The target is a glutathione S-transferase from Myxococcota: MSVTFYYTPQSSAGRIRVSLAELDIPHEVVRIDLRAGDQKKPDFLALNPNGKVPTVVIDGTPVFESVAIQIALGERYGVQKGLWPAPGSPEQLTALTWLAWGQVTLTGTLFRYMGNTSEYFPKEMHNEKQAEQALTEMRDLLRILDSRLDGRPYLTGERCTLVDLDLATMLGWGLMAAKIDIAELKNLQGWLGRIAERPAVKAAMAET

The starting binder is a nanobody, numbered sequentially along its chain: EVQLVESGGGLVQAGGSLRLSCVASGIYLSDGLHAWYRQPPGNERDWVATIFESFTFYADSVKGRFTVSRDNAKNTLYLQMNSLEPEDTATYYCWDREAKIWGQGTLVTVSS

Backbone model:
């Protein structure tokens, strides 16, 4: 059995890095230098035709897209470690739902807000009305998440899964970078704190 | 050694279409941030469109008419411009955020 993780530091691939650390499975790490064009080389394009990280190879089979990678890791390695719901369980349907929600629904709104407020994006792109609309939508999404966590320490219930790790990693960074105040969202705050204090999460986030 | 070279500009009638290309050399385009700007004659450079990862953003004046895209295999950024208006007349520039470089520009003239 082999797992090879293709990675660029300081990229969205960091959430897969957190999952691998929590699963504590043997794996190789291959650094991809985007400025040198490593992602455009035929060897890498054969694994991921989009030329993007993260990409994982599991027993010779390439997997790309963060959602697909998390599902593959969860189903193959997470169930016996309590980090992924059992096949056929209602909790597995819930995990898939919230994982996809994070990628499809939440991330798009977060980047629309950042595109209108962040210094990383051209200042000419910033539009106050668009920023206000995106922030309103973002707050509505965060309230949905906070409500989901009411009476549930984690998104699927009593256990932390790769879904919690994925969403909390992306969101923790995104909220800080976007300077979004969540003081009124107590369940969300507690959830972010619980995940951030996990030893494997700390170790993974300390690496560059 | 790092360059961005725009092409595809020219004279077009109002209501027409053009596709601009921006070929990068000395670097490979990635999921980083790239943008199109334009400078109308005698005016400041205006933002037109941005592509960042899978997300695209547009100025209100071009939304619905222009589409930015990226072909990583050809190391090229595109701007598809449809339903062109005389107000779209400008020199169009591409921009790479990480290298902080501009192309030399390509002139688009839209006649009424």
């Amino acid at each position: 059995m082999s797992v090879t993780f293709y990675y660029t530091p300081q990229s969205s691939a960091g959430r897969i890095r957190v999952s691998l650390a929590e699963l504590d499975i043997p794996h190789e790490v291959v650094r991809i230098d985007l400025r040198a064009g490593d992602q455009k080389k035929p060897d890498f394009l054969a694994l991921n035709p989009n030329g993007k990280v993260p990409t994982v190879v599991i027993d010779g089979t390439p997997v790309f897209e963060s959602v697909a990678i998390q599902i593959a890791l969860g189903e193959r390695y997470g169930v016996q470690k309590g980090l992924w719901p059992a096949p056929g369980s209602p909790e597995q349907l819930t995990a898939l739902t919230w994982l996809a929600w994070g990628q499809v629904t939440l991330t798009g709104t977060l980047f629309r807000y950042m595109g209108n407020t962040s210094e990383y994006f051209p200042k000419e792109m910033h539009n106050e009305k668009q920023a206000e609309q995106a922030l309103t939508e973002m707050r509505d999404l965060l309230r949905i998440l906070d409500s989901r966590l009411d009476g549930r320490p984690y998104l699927t219930g009593e256990r932390c899964t790769l879904v919690d790790l994925d969403l909390a990693t992306m969101l923790g960074w995104g909220l800080m970078a976007a300077k979004i105040d969540i003081a009124e969202l107590k369940n969300l705050q507690g959830w972010l704190g619980r995940i951030a204090e996990r030893p494997a999460v700390k170790a993974a986030m300390a690496e560059t | 050694e790092v360059q961005l070279v725009e092409s595809g500009g020219g004279l077009v009638q109002a209501g027409g279409s053009l596709r601009l290309s921006c070929v990068a050399s000395g670097i490979y385009l990635s999921d980083g941030l790239h943008a199109w700007y334009r400078q109308p004659p005698g005016n400041e450079r205006d933002w037109v469109a941005t592509i960042f990862e899978s997300f695209t953003f547009y100025a209100d004046s071009v939304k619905g008419r222009f589409t930015v895209s990226r072909d990583n295999a050809k190391n090229t950024l595109y701007l598809q411009m449809n339903s062109l208006e005389p107000e779209d007349t400008a020199t169009y520039y591409c921009w790479d955020r990480e290298a902080k470089i501009w192309g030399q520009g390509t002139l688009v003239t839209v006649s009424s």

All structures and effects on binding here come from computation, not measurement.

We begin by swapping A to Y at position 99, in the binder's CDR3 loop. Predicted binding is about the same. The alanine only grazes the target's R35, and the much larger tyrosine does no more, so the added ring seems to find nothing useful to rest against. We keep the starting design.

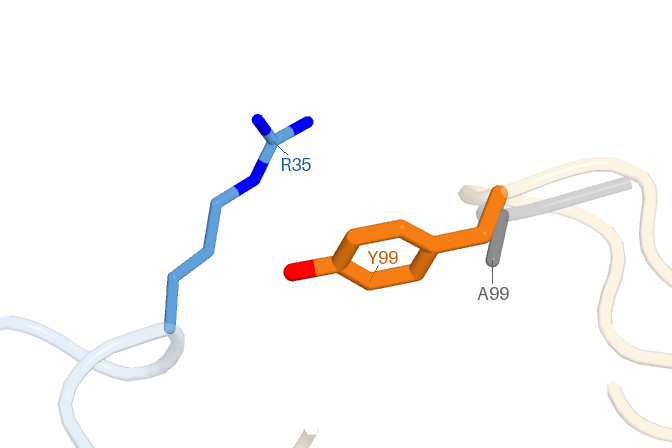
A to Y at position 99 beside the target's R35, with the old side chain gray, the new one orange and target residues blue, as in every close-up. In every panel, a dashed line is a polar contact in that particular model; only those that persist from model to model count as bonds in the text.

The next variant combines S to D at position 30, in CDR1, with K to D at position 100, in CDR3. It is predicted to bind more tightly. Where serine just brushed the target's Q39, aspartate hydrogen-bonds to it and forms a salt bridge with neighboring K40. Elsewhere, the binder's F57 reaches the target's G115, and its D60 bonds to the target's N127. Position 100 has no lasting contact before or after, so D30 is the likelier cause, though the swaps are not tested separately. Both go forward in the best design so far.

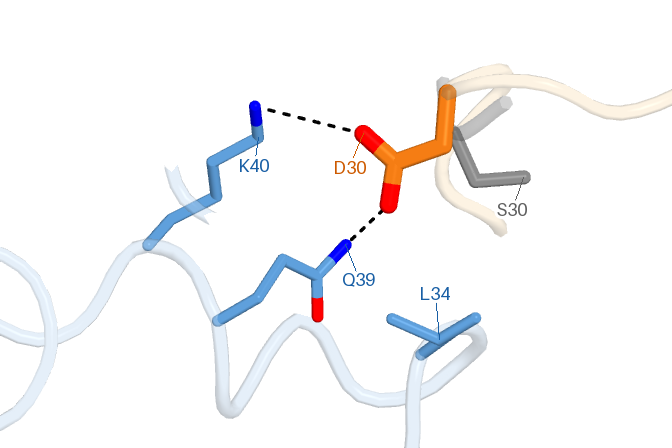
S to D at position 30, with the target's L34, Q39 and K40.

In CDR2, we now swap F to S at position 55 and F to A at position 57. By the model, this variant is far less likely to bind. F55 lay against the target's G108 and F111, and F57 against its G115, F121 and M125. With both rings gone, the binder can no longer be placed reliably. Lost hydrophobic surface is a plausible reason, but we cannot divide the effect between the swaps. Both phenylalanines stay.

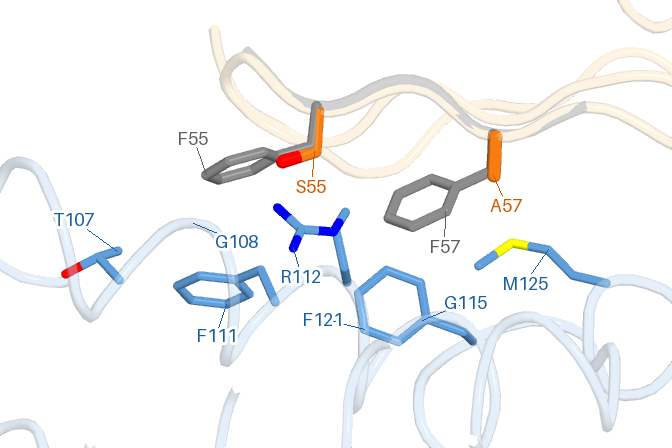
F to S at position 55 and F to A at position 57, overlaid on the earlier pose, with target residues including G108, F111, F121 and M125.

Swapping G to Y at position 26, in CDR1, leaves predicted binding essentially unchanged. Glycine skims the target's R35, while tyrosine finds no stable partner, and the binder's neighboring I27 loses its contact with R35. This position appears to lie at the rim of the interface, and we keep the glycine.

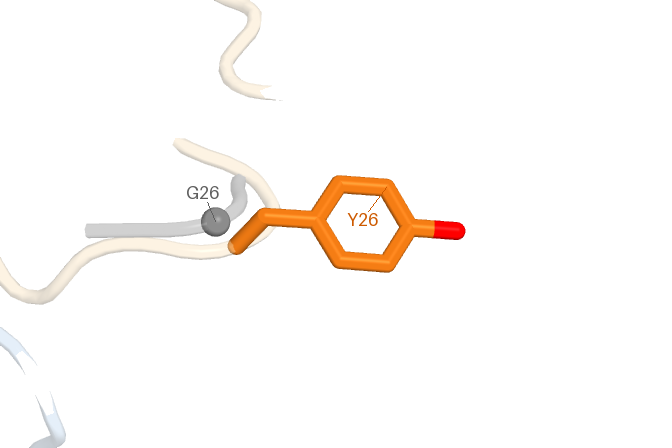
G to Y at position 26, with no target residue near enough to draw.

At the other end of CDR1, we try L to Y at position 33. The variant is predicted to bind much more weakly. Leucine nestles against the target's Y120, F121 and P122, whereas with tyrosine the model finds no convincing arrangement of the complex. Perhaps this hydrophobic spot, with the surrounding binder residues as they are, cannot accommodate a long ring tipped with a polar hydroxyl. Leucine stays.

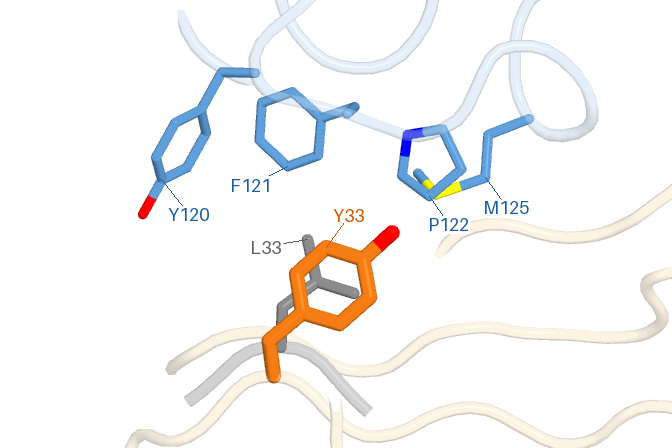
L to Y at position 33, with the target's Y120, F121, P122 and M125.

Also in CDR1, Y to D at position 28 makes the design less likely to bind, by the model. The tyrosine spreads across the target's A36, G37 and K40, but aspartate makes only glancing contact with its L34 and Q39. The binder's I27, F57 and D60 lose contacts too, although its N75 gains a hydrogen bond to the target's K40. A short charged group apparently cannot replace the ring's broad surface, so we retain Y28.

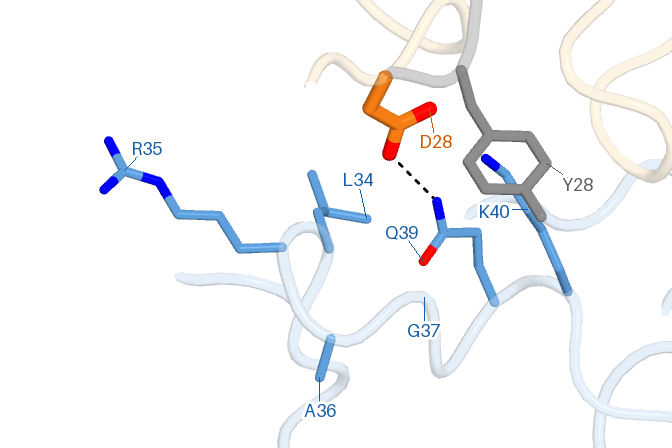
Y to D at position 28, with target residues including L34, A36, G37, Q39 and K40.

Next come L to P at position 33 and F to Y at position 55, together. The model sees little difference from the best design so far. Proline still meets the target's Y120 and F121, though not P122, and tyrosine covers the target's G108 and F111 as phenylalanine did. Some contacts elsewhere disappear, including the salt bridge from the binder's D31 to the target's K52. The pair seems to preserve enough hydrophobic contact to be tolerated, but we adopt neither swap.

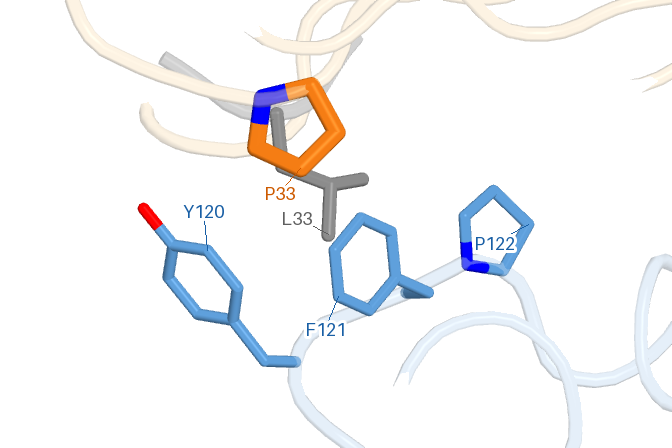
L to P at position 33, with the target's Y120, F121 and P122.

Another variant pairs L to F at position 33 with F to V at position 52, in CDR2. Predicted binding holds roughly level. F52 touched the target's F111, Y120 and F121, and valine scarcely reaches F121. Meanwhile, the new F33 sits against the target's F121, P122 and M125. A larger side chain may be offsetting a smaller one on the same patch. Why phenylalanine fits where tyrosine did not is open: it lacks the hydroxyl, but it also has a smaller neighbor. We keep L33 and F52.

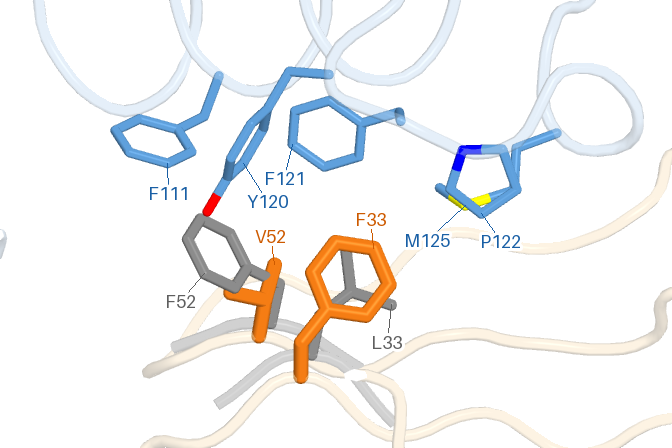
L to F at position 33 and F to V at position 52, with the target's F111, Y120, F121, P122 and M125.

With F to I at position 57 alone, the design is predicted to bind far more weakly. The phenylalanine rested on the target's G115, F121 and M125, and the isoleucine variant has no dependable modelled position on the target. Since both residues are hydrophobic, shape probably matters: isoleucine branches close to the backbone and lacks the ring's reach and flat face. F57 remains.

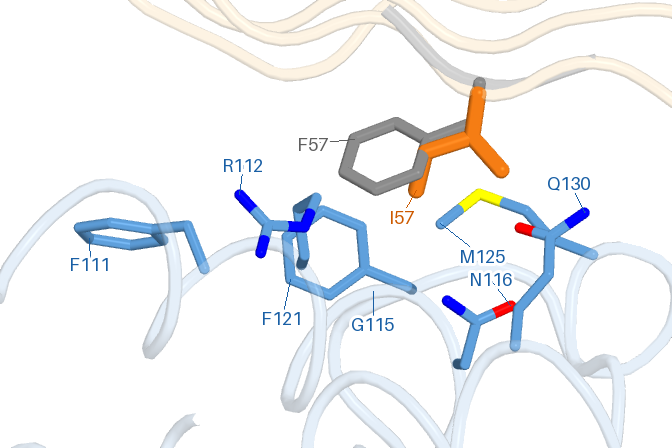
F to I at position 57, overlaid on the earlier pose, with target residues including F111, G115, F121 and M125.

We then combine I to K at position 27, in CDR1, with R to L at position 97, in CDR3. Binding becomes much less likely, by the model. I27 leaned on the target's R35, while R97 lay along the target's Y120 and hydrogen-bonded to its backbone. The variant's placement is too uncertain to give new contacts. Lysine might be repelled by R35, and a leucine side chain cannot donate that hydrogen bond, so either swap could be responsible. We drop both.

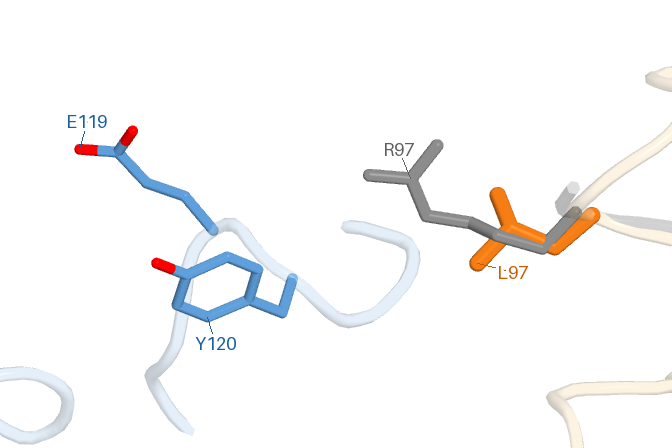
R to L at position 97, with the target's E119 and Y120.

Back in CDR1, we swap G to F at position 32, and the variant is predicted to bind more tightly. Glycine made no consistent contact with the target. The phenylalanine ring settles against the target's L34 and R35, with the other contacts preserved. It probably covers surface that had gone unused, since both leucine and the long stem of arginine are good partners for a ring. This becomes the best design so far.

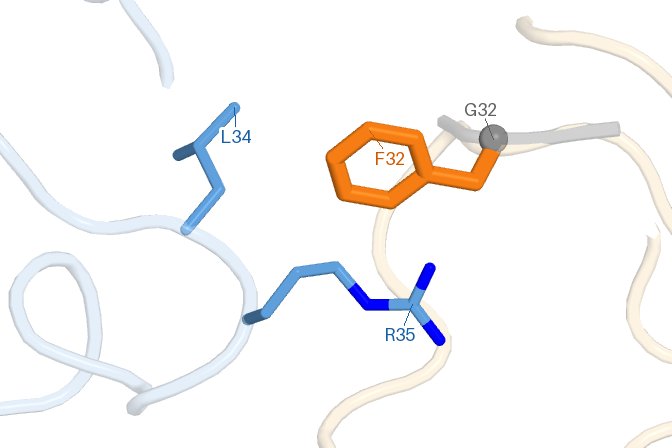
G to F at position 32, with the target's L34 and R35.

From there, F to I at position 32 gives weaker predicted binding. Isoleucine still touches the target's R35 but loses L34. That suggests the benefit depends on a side chain large enough to span both residues, and we carry F32 forward.

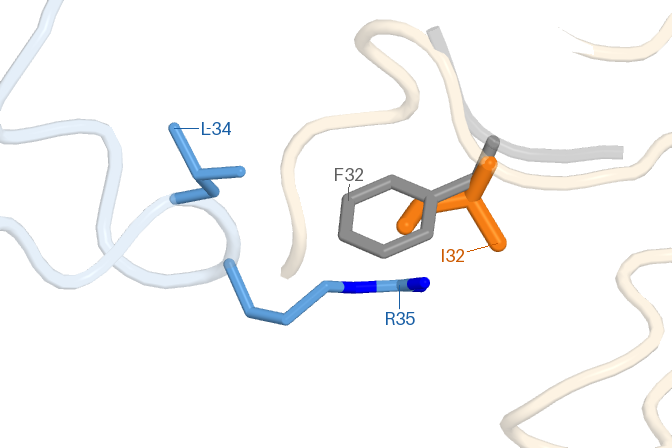
F to I at position 32, with the target's L34 and R35.

Returning to CDR2, we swap F to W at position 57. By the model, this variant is more likely to bind. In the best design so far, F57 contacts the target's F111, G115, F121 and M125, and tryptophan meets exactly the same residues. The partners alone therefore do not explain the gain. The larger ring may cover them more fully, using the room that glycine leaves on the target's helix. W57 joins the best design so far.

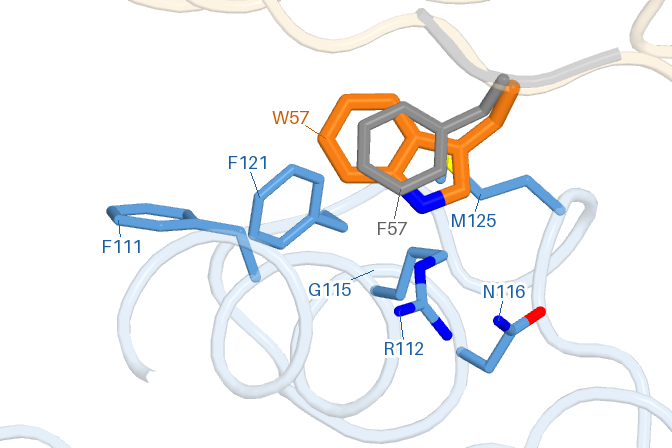
F to W at position 57, with target residues including F111, G115, F121 and M125.

At the same site, W to R at position 57 is predicted to bind more weakly. Arginine hydrogen-bonds to the target's N116 and Q130 and to the backbone of M125. It stays against M125 but gives up F111, G115 and F121, and the binder's framework residue Y37 loses its hydrogen bond to the target's E124. The new polar bonds apparently do not repay the lost hydrophobic cover, so tryptophan stays.

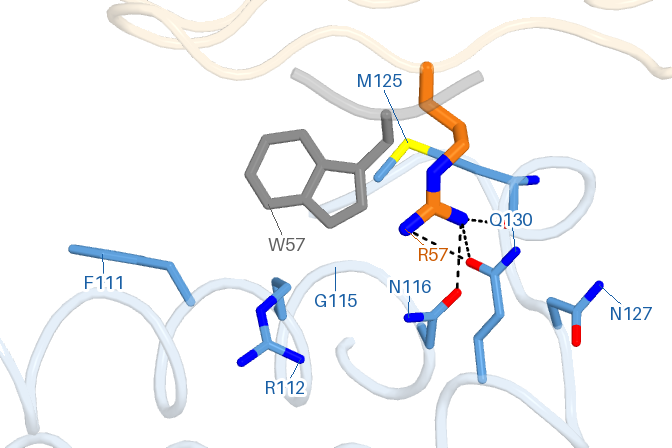
W to R at position 57, with target residues including F111, N116, M125 and Q130.

In CDR3, R to W at position 97 lowers the modelled likelihood of binding. Arginine held the target's Y120 through both side-chain contact and a hydrogen bond to its backbone. Tryptophan lies against the target's F121 and P122 instead, and the binder's L33 and F52 also lose touch with Y120. A looser hold on that tyrosine is the likely cost, which would also fit the earlier variant containing L97. We keep arginine.

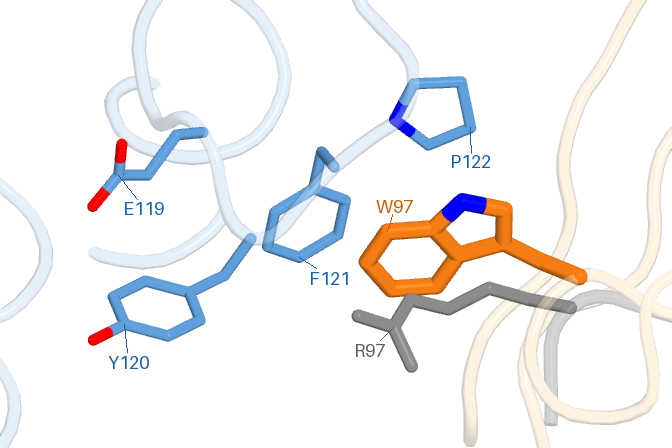
R to W at position 97, with the target's E119, Y120, F121 and P122.

Now we swap D to W at position 31, in CDR1. The variant is predicted to bind about as tightly as the best design so far. Aspartate's salt bridge with the target's K52 gives way to a ring that lies along that lysine and hydrogen-bonds to the backbone of the target's G51. The binder's D30 also recovers its salt bridge with the target's K40, which had lapsed. The exchange looks roughly even, and D31 stays.

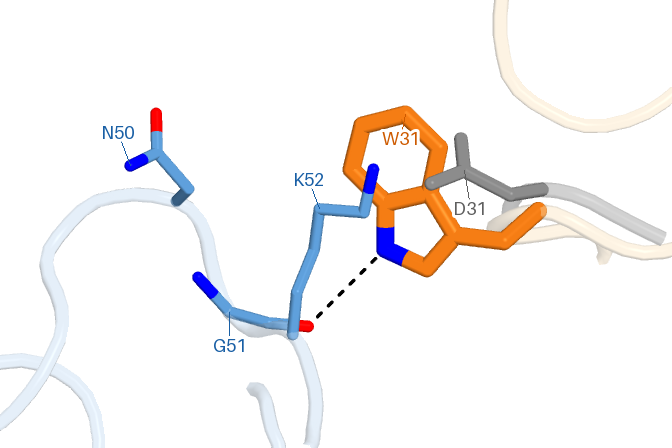
D to W at position 31, with the target's N50, G51 and K52.

For D to W at position 96, in CDR3, the prediction is weaker binding. The aspartate forms a salt bridge with the target's R35, which tryptophan hardly reaches. The binder's I27 also loses R35, and its Y28 loses both a backbone-to-backbone hydrogen bond with R35 and contact with the target's A36. The binder's D30 again pairs with the target's K40, apparently without making up the difference. D96 may hold R35 where CDR1 can engage it, and we retain it.

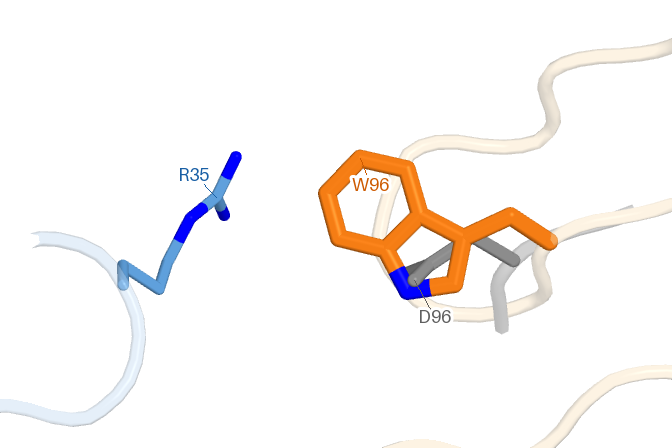
D to W at position 96, with the target's R35.

Nearby, E to D at position 98 makes no appreciable difference to predicted binding. Both acids hydrogen-bond to the target's Y120, and the shorter aspartate also rests against it. Either length seems able to serve, and we keep glutamate.

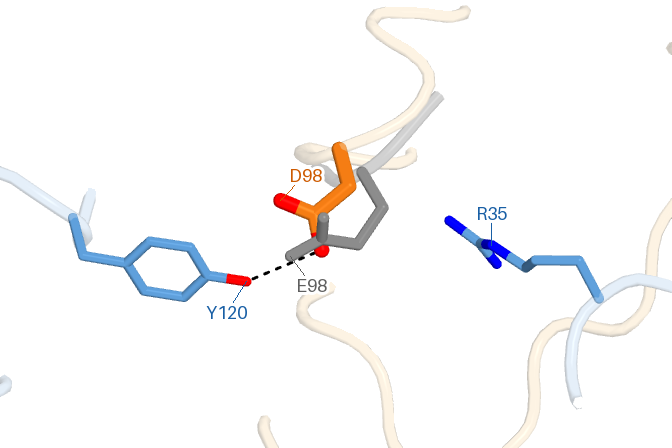
E to D at position 98, with the target's R35 and Y120.

The best design overall carries S to D at position 30, G to F at position 32, F to W at position 57 and K to D at position 100. It is predicted to bind far more tightly than the starting design, although the modelled interface is only moderately certain.

Its sequence is: EVQLVESGGGLVQAGGSLRLSCVASGIYLDDFLHAWYRQPPGNERDWVATIFESFTWYADSVKGRFTVSRDNAKNTLYLQMNSLEPEDTATYYCWDREADIWGQGTLVTVSS

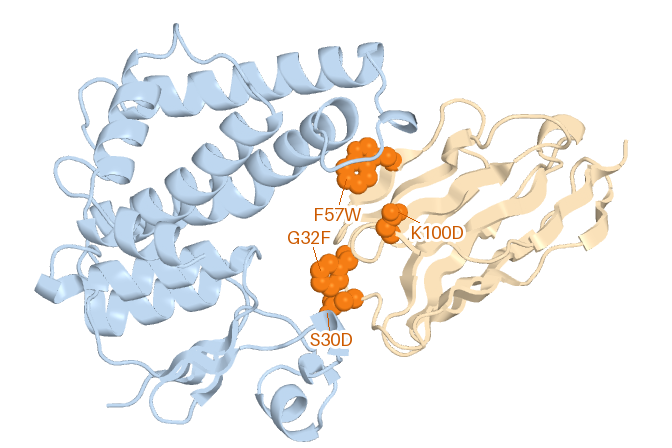
The final complex, with the target pale blue, the binder pale orange and side chains that differ from the start as orange spheres.

So what does this target want? The predictions favor broad hydrophobic cover over its F111, G115, F121 and M125. Binder position 57 does best with a large aromatic ring, tryptophan ahead of phenylalanine, while L33, F52 and F55 cover the adjoining surface. The framework takes part too, with Y37 and W47 meeting the target's E124. At the target's Y120, the model favors arginine at binder position 97 and accepts either acid at 98.

Along the target's stretch from L34 to K40, the predictions favor aromatic residues at binder positions 28 and 32, and aspartate at 96 to pair with the target's R35. Aspartate at 30, facing the target's Q39, probably helps, though it is only tested together with D100. The swaps tried at positions 26, 31 and 99 offer no predicted gain.

The predictions argue against isoleucine or arginine at 57, isoleucine in place of the ring at 32, aspartate at 28, tyrosine at 33, and tryptophan at 96 or 97. They favor added bulk where it extends a hydrophobic contact, while the charged side chains holding the target's R35 and Y120 stay in place.